# Mutating a minibinder against a Sel1 repeat family protein

The target is a Sel1 repeat family protein from a Pseudomonadota bacterium.

Target sequence: MKPNFSRPKNPSATYLVLSLLAMLSAPGASAEEPALDLFAPPAAEISAEEKKLAEAVDLLGSGDKAKQKRGFRQAKLLADSGLEGAQLKVSEAYLAGWGVPKDPAAAWGWYEKAAAQGSARALHLLSLRFRYGCGVKKDLVKAEDYLKRAKAYAKPEEVQAMETSAEGCGQFRKK

Starting binder: GLSPGGRRRERERRERNRMLRKLAARLIYLAQEYDAQVASGNASDKELMKYIKMMLEVIKMMLALM

This is the structural model for those sequences.
């Protein structure tokens, strides 16, 4: 949403935020200074990398061990390149043993990388980890920080789910 | 193609811009909810202050990325 043609006399918070975002947005000047459009929806475009991830996810979900190994390899390459969705999927594969032997420590390492990129899901899972002490010493200060950051990146429907979820460490234990 | 340093810088810029867009969408949402609460006339000052604090935290996170 963008500011309208006229400025209201008593600006709403929406108007003020839209004006701020317009001031912070910048057209691209070069490949090193790409355009920043703060009004673009975060998922407005599907990159070629995201399409390749979807293919890897299909392989991981196939139930065929050979396909799962290929899917993990493809997802891992994308995760190494920094694709957030791939980092989440690699984390899940390590927890479940999809195409790779189970390795919960590796899974947490990949969740931390996704969280560093603003993954609301990864941030929320890390908040639960520290709230309940799942493989780490309980730390409610870290848990609160992770949760606050998760809510800042989350879509509104995801925030509501975070507020209703109260689980121990069971979601991190896979057989 | 690009050098290893050039590929890393491009990836980091794309990731930063993506994170900024997520935070901007959240900030717009919070501002709309704040305005709806003000328009309803039913929200206490304490409830409205919660929205202001959330918006300020999002702005702080955006500025840290810039």
């Amino acid at each position: 949403m963008k500011p309208n043609f006229s400025r209201p006399k008593n600006p709403s918070a929406t108007y003020l935020v839209l004006s701020l975002l317009a001031m912070l947005s910048a057209p691209g000047a070069s490949a090193e200074e790409p355009a920043l459009d703060l009004f673009a929806p975060p998922a407005a475009e599907i990159s070629a990398e995201e399409k390749k991830l979807a293919e890897a996810v299909d392989l991981l979900g196939s139930g065929d061990k050979a396909k799962q190994k290929r899917g993990f390899r493809q997802a891992k390459l994308l995760a190494d390149s920094g694709l957030e969705g791939a980092q989440l999927k690699v984390s899940e594969a390590y927890l479940a043993g999809w195409g790779v032997p189970k390795d919960p420590a590796a899974a947490w390492g990949w969740y931390e990388k996704a969280a560093a990129q603003g993954s609301a899901r990864a941030l929320h899972l890390l908040s639960l980890r520290f709230r309940y002490g799942c493989g780490v010493k309980k730390d409610l200060v870290k848990a609160e920080d992770y949760l606050k950051r998760a809510k800042a990146y989350a879509k509104p429907e995801e925030v509501q789910a975070m507020e209703t979820s109260a689980e121990g460490c069971g979601q991190f234990r896979k057989k | 193609g690009l050098s290893p340093g050039g590929r890393r810088r491009e990836r980091e810029r794309r990731e930063r811009n993506r994170m900024l867009r997520k935070l901007a969408a959240r900030l717009i949402y919070l501002a709309q909810e704040y305005d709806a609460q003000v328009a309803s006339g039913n929200a206490s000052d304490k409830e409205l202050m919660k929205y202001i604090k959330m918006m300020l935290e999002v702005i702080k996170m955006m500025l840290a990325l810039m």

All structures and binding outcomes here are computational predictions, and none has been measured.

## Variant 1: E to R at position 57, M to L at position 62

In the binder's second helix, E57 rests against target K148, and M62 against target L21 and L38. Predicted binding is about the same, so the starting design remains the parent. The binder sits differently, with R57 forming a salt bridge to target E49 and L62 only grazing target L21. The new charge pair may offset the lost packing.

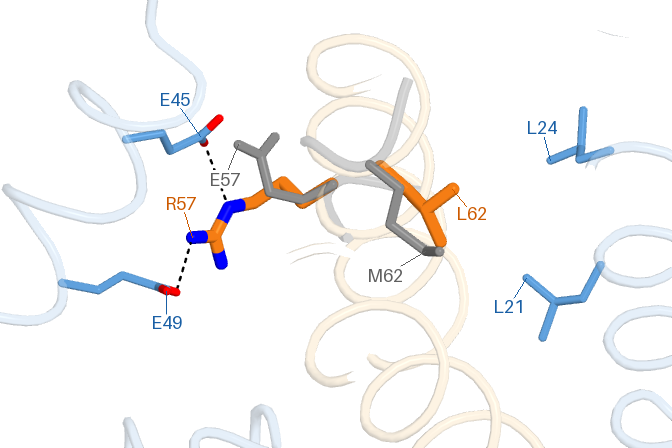
Mutations E57R and M62L near target L21, L24, E45 and E49, with the old binder laid onto the new pose, old side chains gray, new ones orange and target residues blue. These views use one predicted model apiece and draw its polar contacts as dashes; the text counts only contacts that most of the models share.

## Variant 2: R to K at position 21

R21, in the binder's first helix, hydrogen-bonds to the backbone of target D37. The mutation leaves predicted binding essentially unchanged and is not kept. K21 only brushes target D37, L38 and A40, and binder L20 loses its packing against target L36, suggesting that these contacts contribute little here.

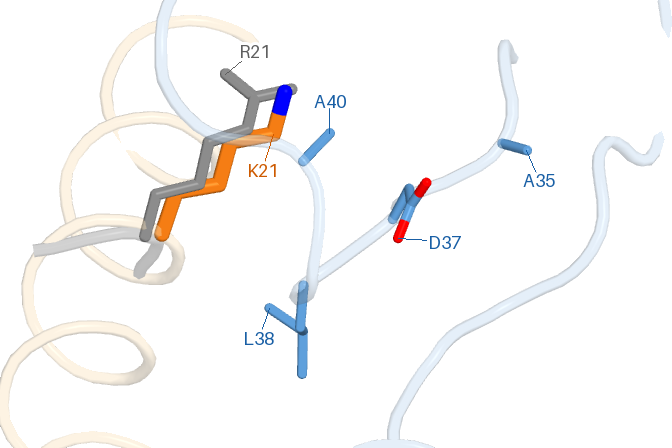
R21K beside target A35, D37, L38 and A40.

## Variant 3: E to R at position 15, E to K at position 33

Binder E15 lies against target Q117, while E33 has no steady partner. The variant is a better predicted binder and becomes the parent. R15 still meets Q117, K33 makes no lasting contact, and binder E57 leaves target K148. The contacts do not explain the gain, and neither charge reversal can be credited alone.

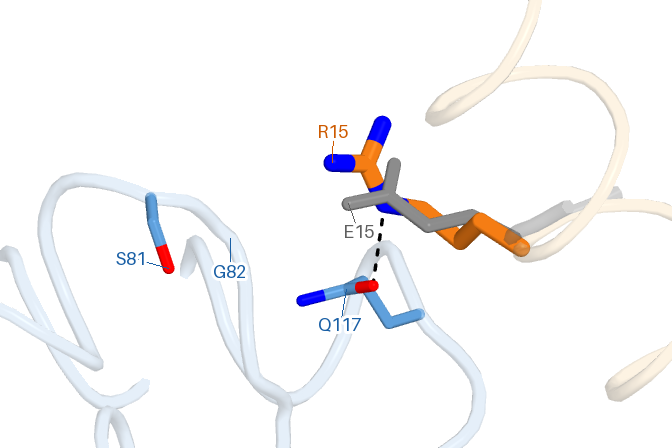
E15R with target S81, G82 and Q117.

## Variant 4: A to R at position 25

A25, in the binder's first helix, has no consistent contact with the target. The modelled interface improves, and R25 is carried forward. It hydrogen-bonds to the backbone of target A40 and lies against P42, while binder I28 picks up target F39. The long arginine probably helps by reaching a loop that alanine cannot.

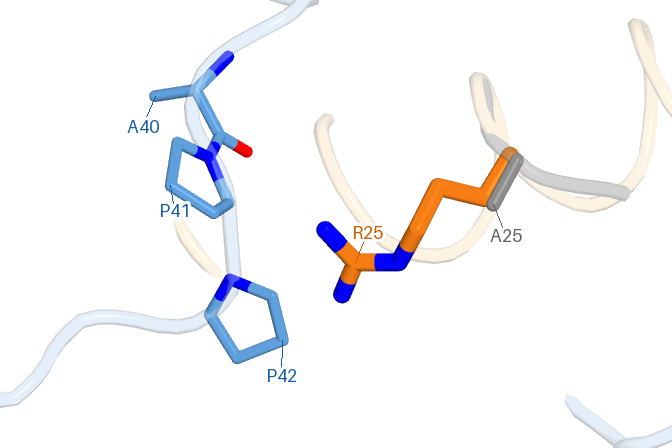
A25R alongside target A40, P41 and P42.

## Variant 5: R to Q at position 15, R to E at position 26

In the parent, R15 touches and hydrogen-bonds to target Q117, and R26 bonds to the backbone of target K151 and rests on A152. This variant is predicted to bind far more weakly and is dropped. Q15 has no steady partner, E26 only skims target Y153, and binder R25 loses its backbone bond. Glutamate cannot donate a hydrogen bond to a backbone carbonyl, a plausible cost, though the loss of R15 may also matter.

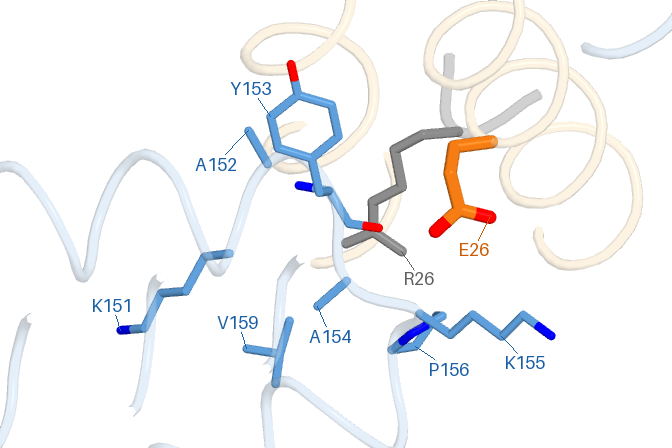
R26E near target K151, A152, Y153 and P156.

## Variant 6: R to K at position 13, A to L at position 31

Binder R13 scarcely reaches target E33, whereas A31 nestles among target A13, T14 and V17. The result is a far poorer predicted binder, and the parent stays. The variant cannot be placed reliably on the target. Leucine may be too large for the space around position 31, but its effect is not isolated.

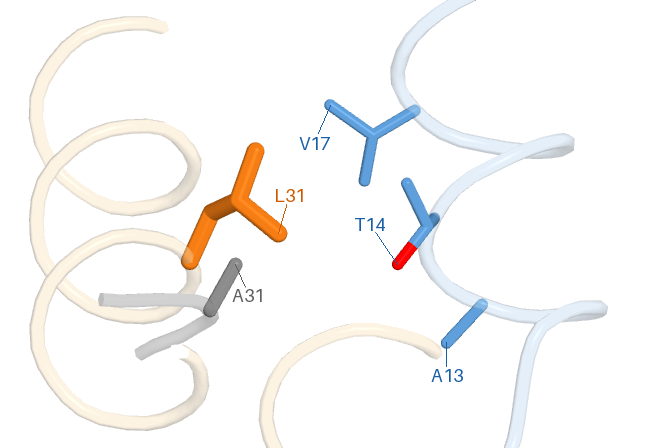
A31L with target A13, T14 and V17.

## Variant 7: L to M at position 23, A to V at position 31

Binder L23 contacts target A152 and Y153, and A31 faces target A13, T14 and V17. The modelled interface deteriorates sharply, so neither mutation is kept. Again no dependable binding arrangement emerges. Position 31 is shared with the previous variant, hinting that even valine crowds the target helix.

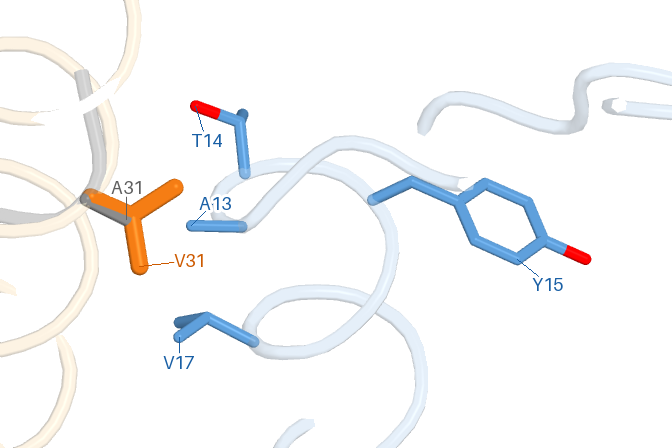
A31V near target A13, T14, Y15 and V17, with the variant laid onto the parent's pose.

## Variant 8: L to M at positions 23 and 27

The parent's L23 sits against target A152 and Y153, and its L27 against target V17. The variant is predicted to bind more weakly and is set aside. M27 keeps V17 and M23 keeps only Y153, from which binder M19 and K22 withdraw. Flexible methionines may fill these sites less snugly than leucines. Since M23 is compatible with a defined pose here, valine at 31 looks the likelier cause of the larger loss in variant 7.

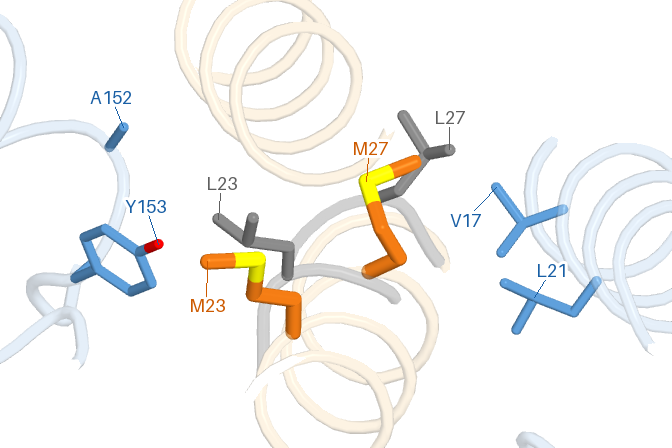
L23M and L27M with target V17, L21, A152 and Y153.

## Variant 9: D to T at position 35

Binder D35 hydrogen-bonds to target S12 and T14 and to the backbone of A13 and T14. This single mutation gives a far poorer predicted binder and is discarded. T35 holds no steady contact, and the pose shifts. Aspartate probably caps the start of the target helix, where exposed backbone NH groups favor a negative charge that neutral threonine cannot supply.

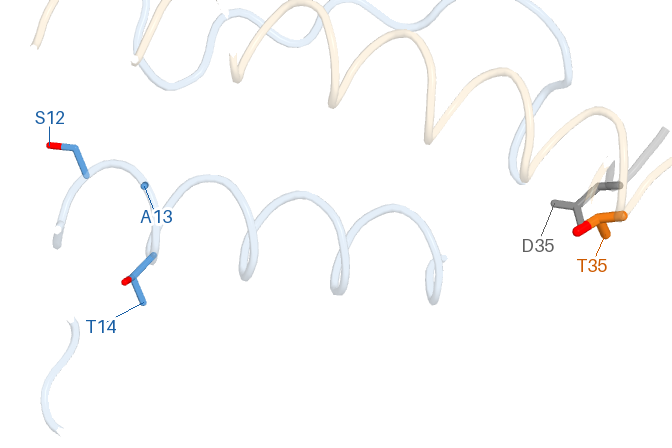
D35T beside target S12, A13 and T14.

## Variant 10: L to N at position 20, L to V at position 27

Binder L20 lightly touches target L36 and L38, and L27 leans on target V17. Predicted binding is much weaker, leaving the parent in place. No trustworthy pose is available to show new contacts. Asparagine brings polarity to a hydrophobic patch, valine has less reach, and both favor helices less than leucine, so either could be responsible.

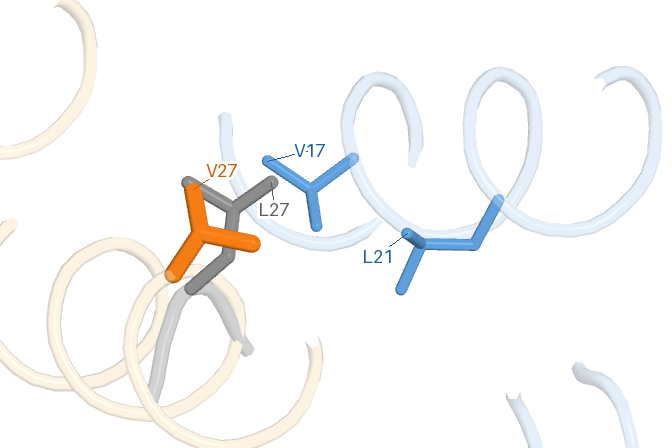
L27V near target V17 and L21, with the variant laid onto the parent's pose.

## Variant 11: R to K at position 26, K to E at position 46

Binder R26 bonds to the backbone of target K151 and touches A152, while K46, in the second helix, has no regular partner. The variant is predicted to bind more tightly and becomes the parent. K26 hydrogen-bonds to the backbone of target K151 and A154, and E46 stays unengaged. Lysine may suit the carbonyls at this helix end, although a charge effect from E46 cannot be excluded.

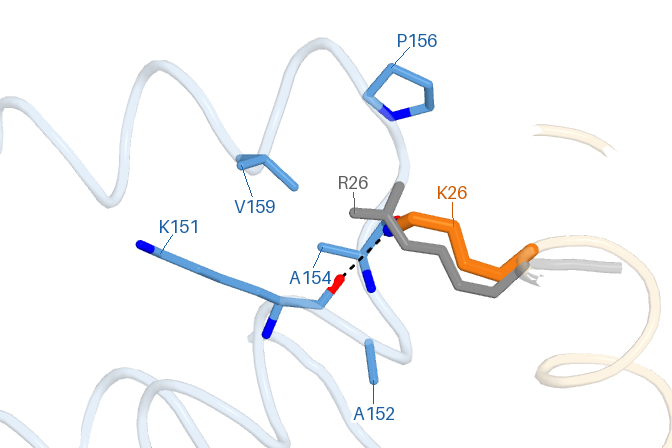
R26K with target K151, A152, A154, P156 and V159.

## Variant 12: L to I at position 20, A to S at position 24

In this parent, L20 meets target L36 and A24 meets target L21. The modelled interface deteriorates greatly, and the pair is dropped. Both contacts survive, and S24 adds a hydrogen bond to the backbone of target L38. However, binder R21 and M62 lose their packing against L38. A hydroxyl in this hydrophobic patch, or the branching of isoleucine, may cost more than the new bond returns.

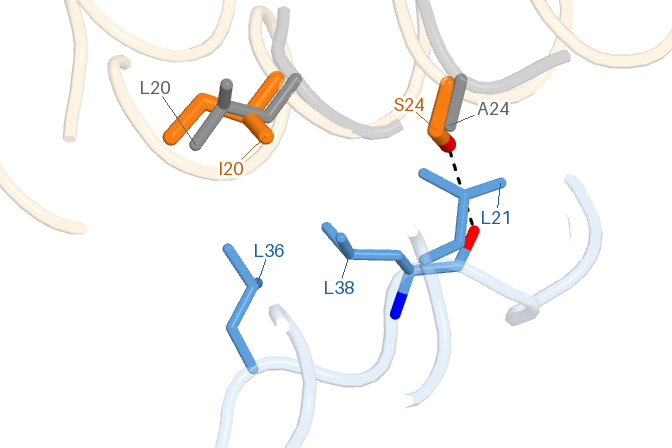
L20I and A24S among target L21, L36 and L38.

## Variant 13: L to F at position 23, A to L at position 31

Binder L23 rests on target A152 and Y153, and A31 fits against target A13, T14 and V17. The variant is a much poorer predicted binder and is not kept. Its placement on the target is uncertain. Crowding at position 31 again fits the result, though phenylalanine may contribute.

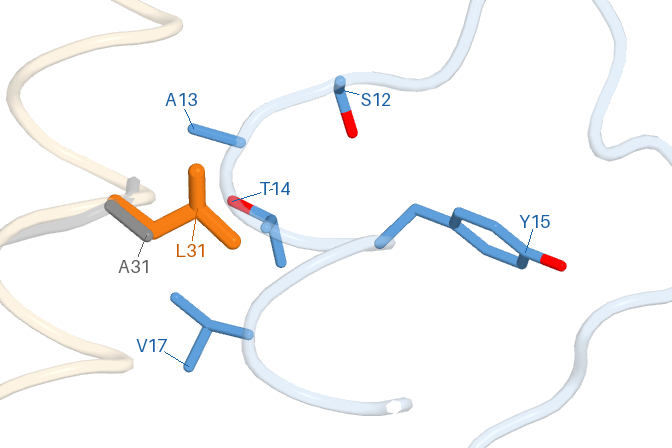
A31L near target S12, A13, T14, Y15 and V17, with the variant laid onto the parent's pose.

## Variant 14: L to Y at position 23, A to I at position 24

These binder neighbors face different target helices, with L23 on A152 and Y153, and A24 on L21. Far weaker binding is predicted, so the parent stands. No convincing complex emerges. Added bulk at either position may keep the binder helix from seating between these surfaces.

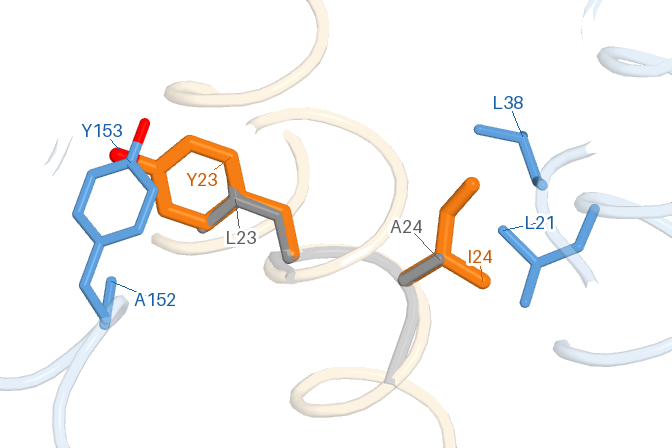
L23Y and A24I near target L21, L38, A152 and Y153, with the variant laid onto the parent's pose.

## Variant 15: K to E at position 50, V to L at position 58

In the binder's second helix, K50 lacks a steady partner and V58 touches target A152. The modelled interface improves, and both mutations pass into the parent. The pose shifts, with L58 against target Y153, binder R18 forming a salt bridge to target E49, and binder K22 lying against target E84. E50 sits near the like-charged target D145, which should be unfavorable, so the gain may come from the overall reseating.

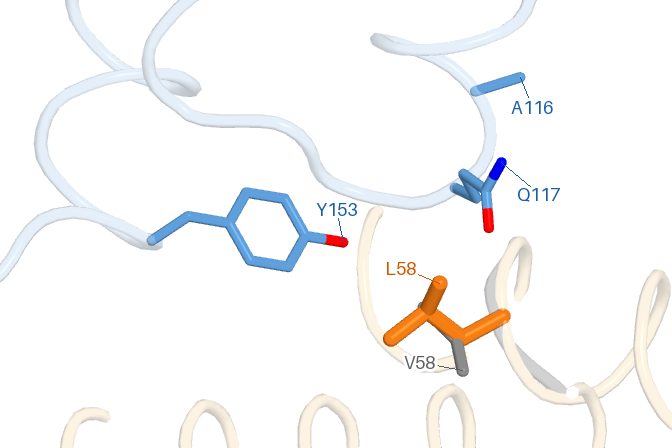
V58L near target A116, Q117 and Y153, with the old binder laid onto the new pose.

## Variant 16: K to M at position 60

Binder K60, also in the second helix, makes no persistent target contact. Predicted binding holds about level, and the parent is retained. M60 is likewise unengaged, which probably explains the lack of effect, although binder K22 loses its packing against target E84.

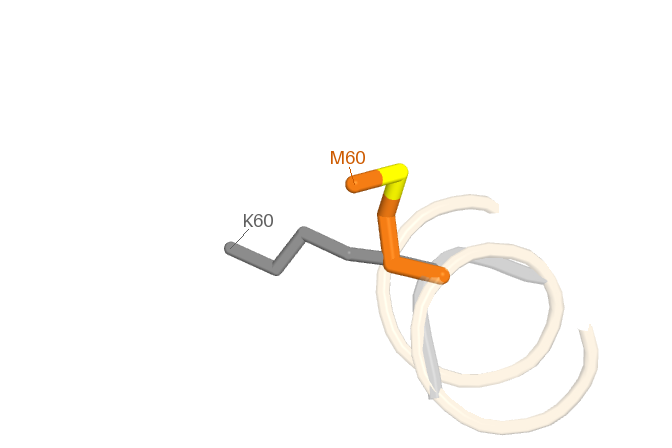
K60M, with no target residue close enough to be drawn.

## Variant 17: I to L at position 28, K to M at position 33

Binder I28 lies against target L18 and L21. K33 now touches target A152 and hydrogen-bonds to the backbone of K151, A152 and A154. The variant is predicted to bind far more weakly and is rejected. L28 trades target L21 for V17, M33 only grazes A152, and binder A31 and Q32 lose contacts with target T14. Methionine cannot replace lysine's hydrogen bonds, and the altered packing at 28 may add to the loss.

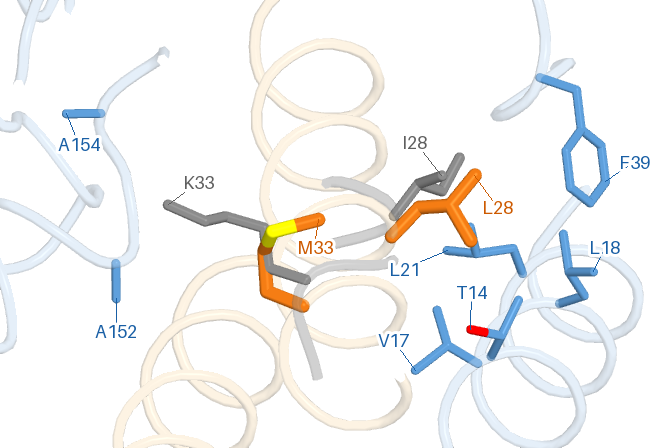
I28L and K33M with target T14, V17, L18, L21, A152 and A154.

## The final design

The best design is variant 15, a far better predicted binder than the start, with a confidently modelled interface. It carries E to R at position 15, A to R at 25, R to K at 26, E to K at 33, K to E at 46 and 50, and V to L at 58.

Final binder: GLSPGGRRRERERRRRNRMLRKLARKLIYLAQKYDAQVASGNASDEELMEYIKMMLELIKMMLALM

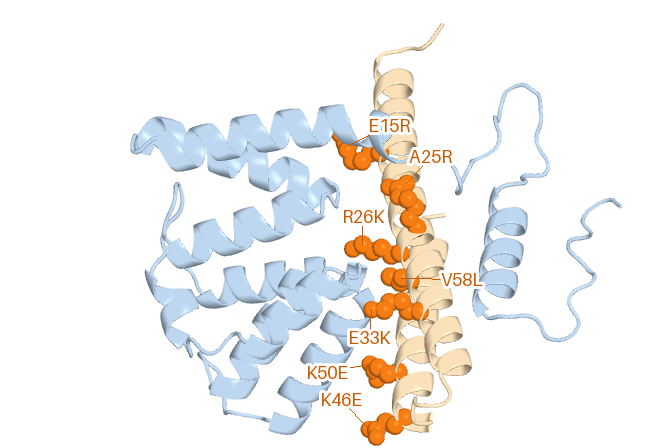
The whole final complex, with the target pale blue, the binder pale orange and side chains that differ from the start as orange spheres.

## What this target wants from a binder

The predictions favor a close fit along the target helix running from A13 to L24. Binder D35 caps its start and is the most clearly isolated requirement. Paired mutations suggest keeping alanine at binder positions 24 and 31, leucine at 20, 23 and 27, and isoleucine at 28.

Around this core, the predictions favor long, positively charged side chains. Binder R25 reaches the backbone of target A40, and K33 meets the backbone of target K151, A152 and A154. In the final pose, binder R15 and R18 pair with target E49, and K22 and K26 with target E84. From the second helix, L58 offers a hydrophobic surface to target Y153, while position 60 tolerates methionine.

The predictions disfavor replacing binder D35 with threonine. Less certainly, because these changes come in pairs, they also argue against enlarging A24 or A31, placing aromatic rings at 23, putting polar side chains at 20 or 24, and removing the positive hydrogen-bond donors at 26 and 33.